# Side-chain changes in a minibinder against an aminoglycoside phosphotransferase domain

The target is an aminoglycoside phosphotransferase domain-containing protein from Actinomycetes.

Target sequence: MCPVEVPGAVLRVAGDAWSADTEGLSGQIWRADGCYVKRAATDEHARLRWLGSRFEVPAVLAFEDGWLVLQDVGAPSLAAVEPVRAGTVLGTVLRELHSVPWQECPFDSRVAVAVEKARHNVEAGLVDPDDFDDEHLGTSPEELFEKLVAAAPADEDLVVVHGDFCPPNVLVRPDGSTVVIDVGRLGVADRHHDLALVHRELGEEAAAAFDRAYGLVPDPAKLYWYRLLDEFF

Starting binder sequence: PSEKLRKKKASVIALILRFVKKARAEGLPEAVVERAYRIKRALLAELEEVKDDPIKYNYALYTYRYYMKKYIREVRRALHQ

Computed backbone of the complex, before any changes:
Amino acid sequence: MCPVEVPGAVLRVAGDAWSADTEGLSGQIWRADGCYVKRAATDEHARLRWLGSRFEVPAVLAFEDGWLVLQDVGAPSLAAVEPVRAGTVLGTVLRELHSVPWQECPFDSRVAVAVEKARHNVEAGLVDPDDFDDEHLGTSPEELFEKLVAAAPADEDLVVVHGDFCPPNVLVRPDGSTVVIDVGRLGVADRHHDLALVHRELGEEAAAAFDRAYGLVPDPAKLYWYRLLDEFF
Amino acid sequence: PSEKLRKKKASVIALILRFVKKARAEGLPEAVVERAYRIKRALLAELEEVKDDPIKYNYALYTYRYYMKKYIREVRRALHQ
């Protein structure tokens, strides 16, 4: 059943027979007939509007009052694909995304912006030290944030980053074409913002396949720093 | 599975169980706890299916850690609002 107080434009497009999506059980994402519905999705809508003429993303079917209705692409993600093959496909897709001209992208995710958002999240109590990666367990969010600031990169190799690039967020159709989803964090940043997350998620063998397809050997210091940055989000 | 993979499994399970403990201590709805246990069960089922393939095993661990961390973030955002 759909939530109370859904905008009329959303009901006309999505109907009222919704089921909670497994990834959004906290009340943010639903599945409906032929579509997905997301609440509080103004940031994702803005990125889809900008990216949609430049890259393959789901069609926006409606947007009103923070409610977003997206095409259900109906394809499985790379999480269901053999890891080494997934790495190769991810590398190809990300190279294409990072080739989109960043100078036209209005969303700023540079180091200074990212660090300030991390500071806000620490101050707002949104960083839970219990879900830190193992190497950081036992460190307070405030102590870890001091390390983030101290090690911040001096230079940035700017591209359009996805911001949450991982196998679950790339769908693969039967013909081999891909669709990128969950673009709410998209912005201009150093390419390692995306590379660090991929290397975290894939494991060594698949990450090597990724690097070959992407066409660049990442800077280990930047991989470390952007992995550290992710702890705050 | 190797010792490295066993430690990674323990880490993901620990993440899930710490969240359940905190959710119960905070009096969150049982549906939140149920979702965390569904993630745990799905992980364990996939690990059993791929137990003889270290690459797939590692991939499942990373994938379910991602799903769990994403869910934790969604819950915390909802509570903070």

All structures and binding changes here are a computational model's predictions, not experimental observations.

## Arg76Lys

Arg76, in the binder's third helix, rests against target Asp128 and forms a salt bridge with target Asp131. Would Arg76Lys be a gain or a loss for binding?

Prediction: A large gain over the start, and this candidate becomes the current lead.

Lysine keeps that bridge. Elsewhere, binder Lys22 switches from target Asp130 to Asp131, and binder Asn58 hydrogen-bonds to the backbone of target Leu202. Other salt bridges disappear, however, so the contacts do not readily explain so large a gain.

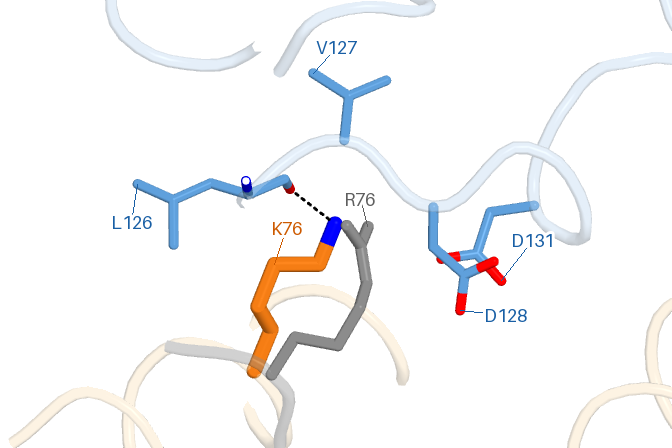
Arg76Lys beside target Asp128 and Asp131, with the old side chain gray, the new one orange and target residues blue. These views use one predicted model apiece and draw its polar contacts as dashes; the text counts only contacts that most of the models share.

## Tyr62Leu + Lys76Arg + His80Met

Along the third helix, binder Tyr62 touches target Pro167, Glu201 and Leu202 and hydrogen-bonds to the Leu197 backbone. Binder Lys76 pairs with target Asp131, and binder His80 lies against target Leu126. Is Tyr62Leu + Lys76Arg + His80Met an improvement on the current lead?

Prediction: Yes, an improvement, and all three changes carry forward.

Leu62 still meets target Glu201 and Leu202. Met80 and the restored Arg76 both touch target Leu126, and the bridge to Asp131 survives. Leucine and methionine plausibly suit the target's nonpolar leucines, but no single change can take the credit.

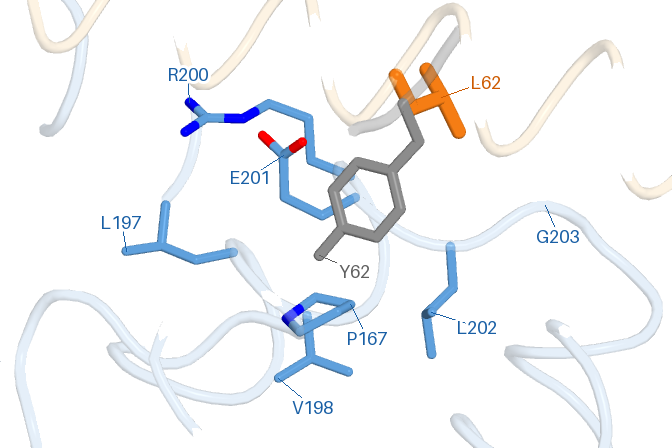
Tyr62Leu among target Pro167, Leu197, Glu201 and Leu202.

## Lys22Ile

Lys22, in the binder's first helix, forms salt bridges with target Asp128 and Asp131 and touches Asp130. Is Lys22Ile harmful or helpful?

Prediction: Harmful, apparently, so the current lead stays.

Isoleucine only grazes target Asp128, and binder Lys69 also loses its salt bridges. This acidic patch probably favors a positive charge over a hydrocarbon.

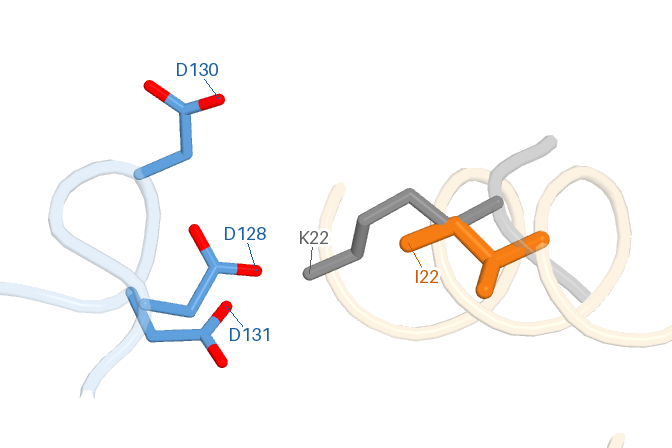
Lys22Ile near target Asp128, Asp130 and Asp131.

## Val75Tyr + Ala78Asn + Met80Tyr

Toward the end of the binder's third helix, Val75 has no stable target partner, Ala78 brushes target Gln28, and Met80 touches target Leu126. What does Val75Tyr + Ala78Asn + Met80Tyr do to affinity?

Prediction: It leaves the computed affinity about the same, and the changes are dropped.

Asn78 hydrogen-bonds to target Gln28, Tyr80 keeps the contact with target Leu126, and Tyr75 finds no steady partner. The new bond may merely replace one to water, or the changes may offset each other.

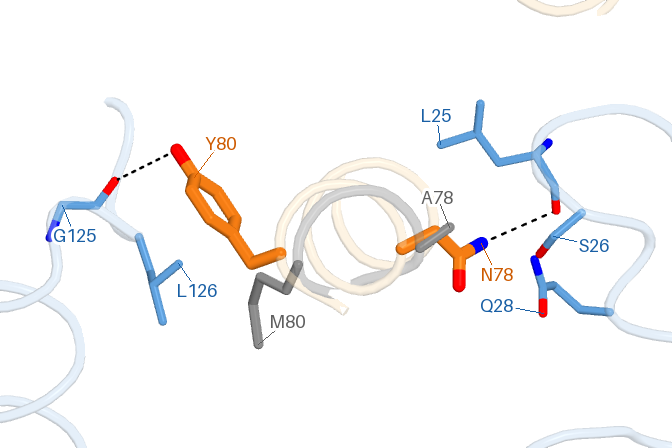
Ala78Asn + Met80Tyr near target Ser26, Gln28 and Leu126.

## Arg35Lys

Arg35, in the binder's second helix, leans on target Thr22 and Leu25 and hydrogen-bonds to the Thr22 backbone. Is it true that Arg35Lys would impair recognition of the target?

Prediction: Not true; modelled recognition stays roughly steady, and the current lead keeps Arg35.

Lysine bonds to the backbone of target Asp21 instead, while binder Pro29 and Ala31 pick up nearby contacts. The two arrangements seem to serve about equally well.

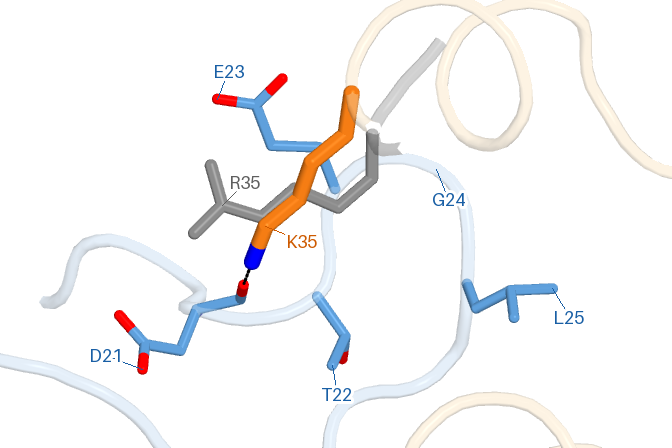
Arg35Lys alongside target Asp21, Thr22 and Leu25.

## Arg73Leu

Arg73, in the binder's third helix, forms a salt bridge with target Asp230, rests against Phe233 and hydrogen-bonds to both backbones. It also sits near the like charge of target Arg185. Would Arg73Leu be a gain or a loss for binding?

Prediction: A large loss, so Arg73 stays.

The model cannot place this candidate on the target reliably, leaving no new contacts to interpret. Losing arginine's polar interactions presumably outweighs any relief from repulsion.

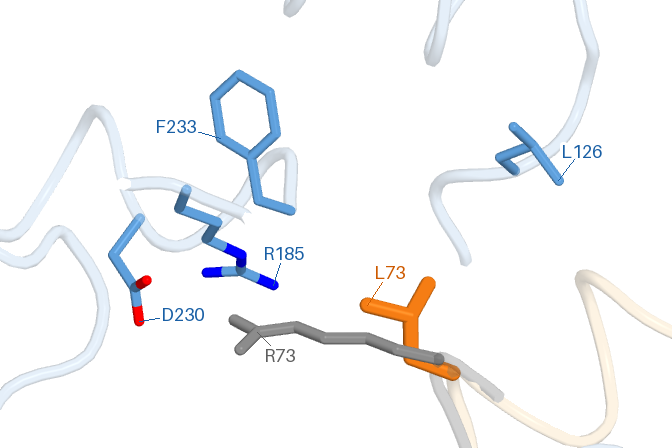
Arg73Leu with target Arg185, Asp230 and Phe233.

## Arg73Glu

The same binder arginine pairs with target Asp230 close to target Arg185, and Arg73Glu reverses its charge. Does this candidate improve on the current lead?

Prediction: No, it is a large step backward and is set aside.

Glu73 does form a salt bridge with target Arg185, but gives up Asp230 and Phe233. The likely lesson is that one positive neighbor does not make a mostly acidic surface hospitable to glutamate.

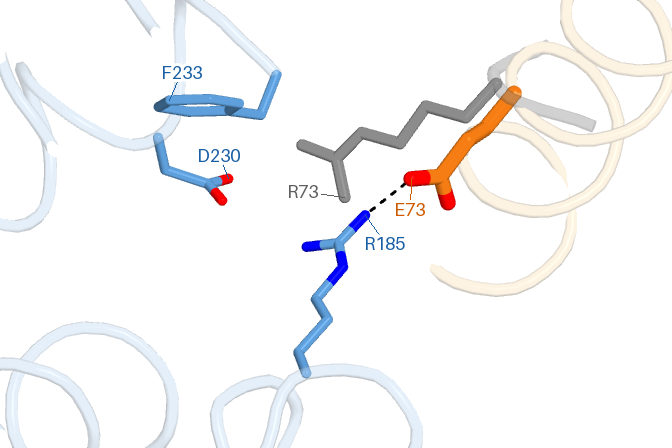
Arg73Glu near target Arg185, Asp230 and Phe233.

## Arg18Val

In the first helix, binder Arg18 hydrogen-bonds to the backbone of target Asp130. Is Arg18Val harmful or helpful?

Prediction: Neither, apparently, and the current lead is unchanged.

Valine nestles against target Asp130, which gains a salt bridge with binder Lys22. The original hydrogen bond seems either minor or easily compensated.

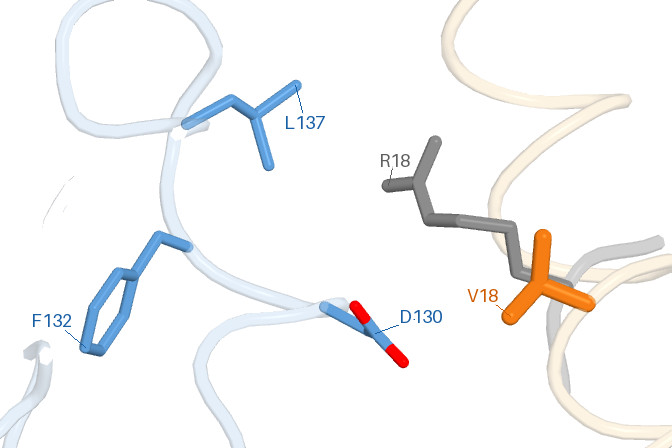
Arg18Val beside target Asp130, Phe132 and Leu137.

## Tyr66Thr

Midway along the third helix, binder Tyr66 hydrogen-bonds to target Asp164 and Asn169 and fits against Asp164, Cys166, Pro168 and Glu201. What does Tyr66Thr do to affinity?

Prediction: It sharply reduces the expected affinity, so Tyr66 stays.

Threonine hydrogen-bonds to target Glu201 but loses the other partners. Although it has a hydroxyl, it is probably too short to put that group where tyrosine does.

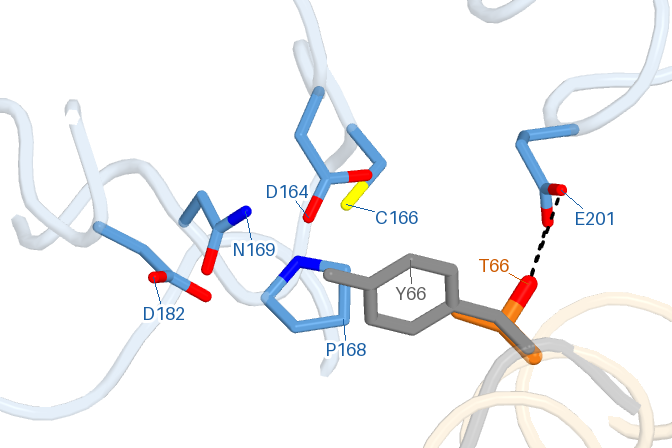
Tyr66Thr among target Asp164, Pro168, Asn169 and Glu201.

## Tyr66Ser

Serine is a still smaller substitute for binder Tyr66, which reaches target Asp164, Pro168 and Asn169. Suppose we claim that Tyr66Ser would impair recognition. True?

Prediction: True, modelled recognition is severely impaired, and the change is dropped.

Ser66 makes only glancing contact with target Cys166 and Glu201. Together with threonine, it suggests that this site needs the ring's bulk and reach, and that a hydroxyl alone is insufficient.

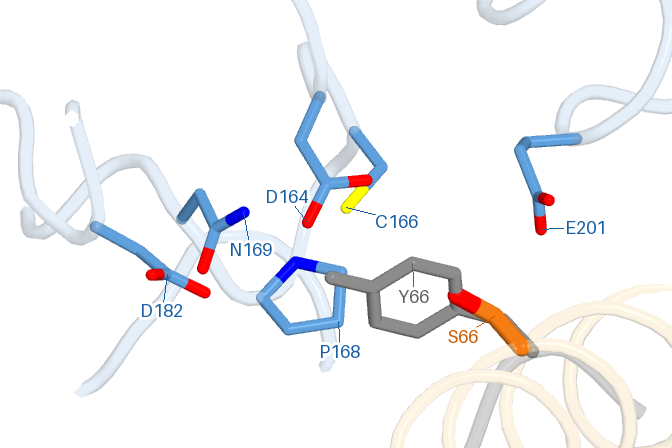
Tyr66Ser among target Asp164, Cys166, Asn169 and Glu201.

## Arg73Gln

Return to binder Arg73, which engages target Asp230 and Phe233. Would Arg73Gln, polar but uncharged, be a gain or a loss for binding?

Prediction: A loss, though milder than with leucine or glutamate. Arg73 remains.

Glutamine hydrogen-bonds to target Arg185 and keeps both the packing and the backbone bond at Phe233, but loses Asp230. Holding on to Phe233 may soften the penalty, while the salt bridge still appears to matter.

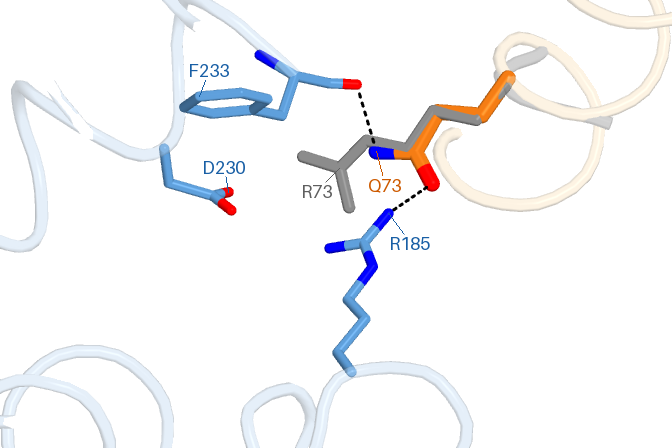
Arg73Gln beside target Arg185, Asp230 and Phe233.

## Arg35Lys + Arg65Glu + Arg76Val

Binder Arg35 touches target Thr22 and Leu25. In the third helix, binder Arg65 sits near the like charges of target Arg200 and Arg227, and binder Arg76 contacts target Leu126 and pairs with Asp131. Is Arg35Lys + Arg65Glu + Arg76Val an improvement on the current lead?

Prediction: No, a step backward, and none of these changes is kept.

Lys35 touches target Leu25 and bonds to the Ser26 backbone. Glu65 pairs with target Arg200 but lies near the negative Asp133, while Val76 loses its bridge and just skims target Leu126. Since Arg35Lys alone is about neutral, suspicion falls on the other two changes, whose effects cannot be separated.

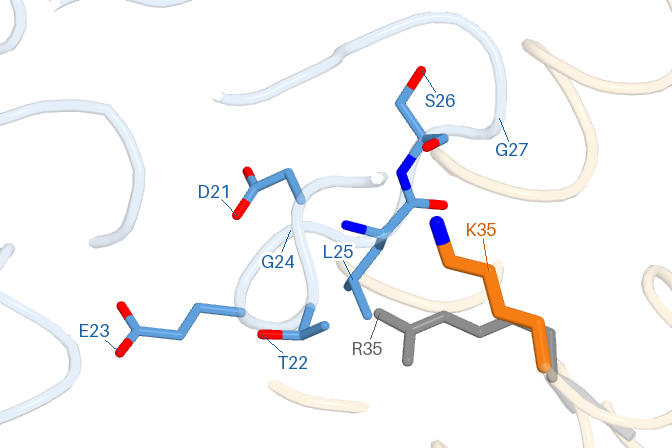
Arg35Lys near target Thr22, Leu25 and Ser26.

## Ile72Val

Ile72, in the binder's third helix, lies against target Asp131. Is trimming it by a carbon, with Ile72Val, harmful or helpful?

Prediction: Neither, apparently, so the current lead stands.

Valine scarcely reaches target Asp131, which suggests that nonpolar contact with this charged residue contributes little here.

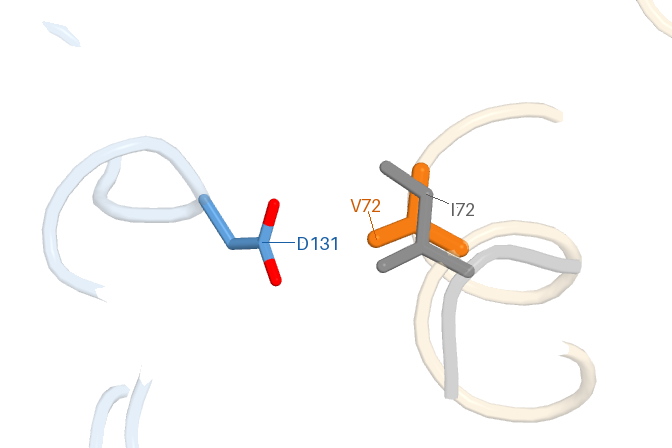
Ile72Val next to target Asp131.

## Ile72Asn

Now an amide replaces the hydrocarbon that binder Ile72 presents to target Asp131. What does Ile72Asn do to affinity?

Prediction: It raises the computed affinity, and this candidate becomes the current lead.

Asn72 hydrogen-bonds to target Asp128. Target Asp131 trades its salt bridge with binder Arg76 for one with binder Arg73, and gains contact with binder Leu15 and Lys69. A hydrogen-bond donor probably suits this acidic patch better than isoleucine or valine, and the rearranged neighbors may also help.

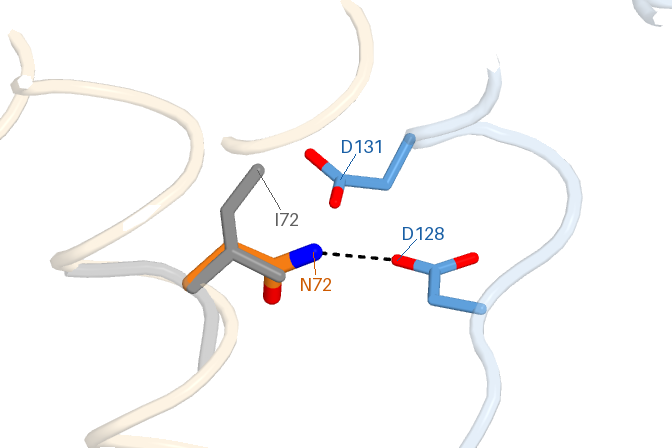
Ile72Asn beside target Asp128 and Asp131.

## Val32Thr

In the second helix, binder Val32 rests against target Leu25. Is it true that Val32Thr would impair recognition?

Prediction: Not true; modelled recognition holds about steady, and Val32 is retained.

The similarly sized threonine hydrogen-bonds to the backbone of target Leu25, apparently an even exchange for the nonpolar contact.

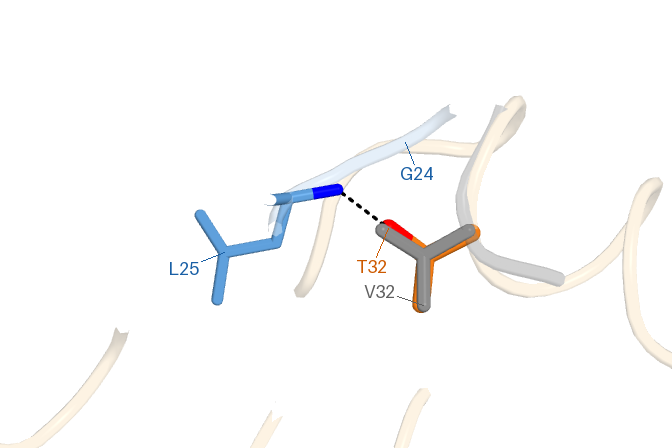
Val32Thr near target Gly24 and Leu25.

## Tyr62Leu + Ile72Asn + His80Met

The best design overall differs from the start by these three changes and is predicted to bind far better, with a confidently modelled interface.

Final binder sequence: PSEKLRKKKASVIALILRFVKKARAEGLPEAVVERAYRIKRALLAELEEVKDDPIKYNYALLTYRYYMKKYNREVRRALMQ

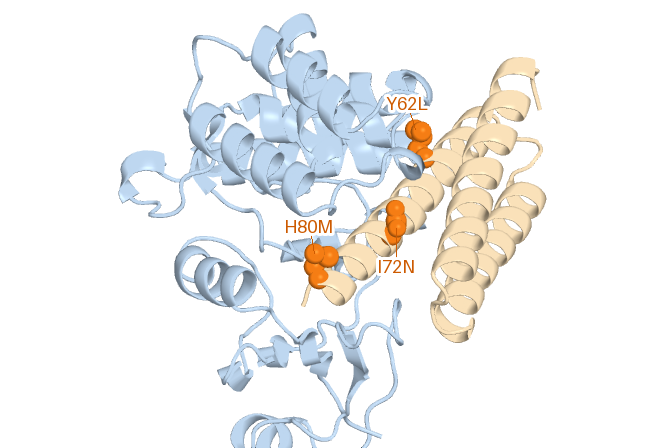
The whole final complex, with the target pale blue, the binder pale orange and the Tyr62Leu + Ile72Asn + His80Met side chains as orange spheres.

So what does this target want from a binder? The predictions favor a positively charged third helix facing a largely acidic surface. Its clearest anchors are Tyr66, whose ring and hydroxyl reach target Asp164, Cys166, Pro168 and Asn169, and Arg73, which engages target Asp230 and Phe233. Near target Asp128 and Asp131, they favor a positive side chain at binder position 22 and a hydrogen-bonding amide at 72.

Binder Leu62 and Met80 offer nonpolar partners to target Leu202 and Leu126, though their support comes only from a combined change. Lysine and arginine each appear at binder position 76 in improved candidates, while positions 18, 32 and 35 tolerate the substitutions tried. The predictions argue against shrinking binder Tyr66, making Lys22 nonpolar, or removing or reversing the charge of Arg73.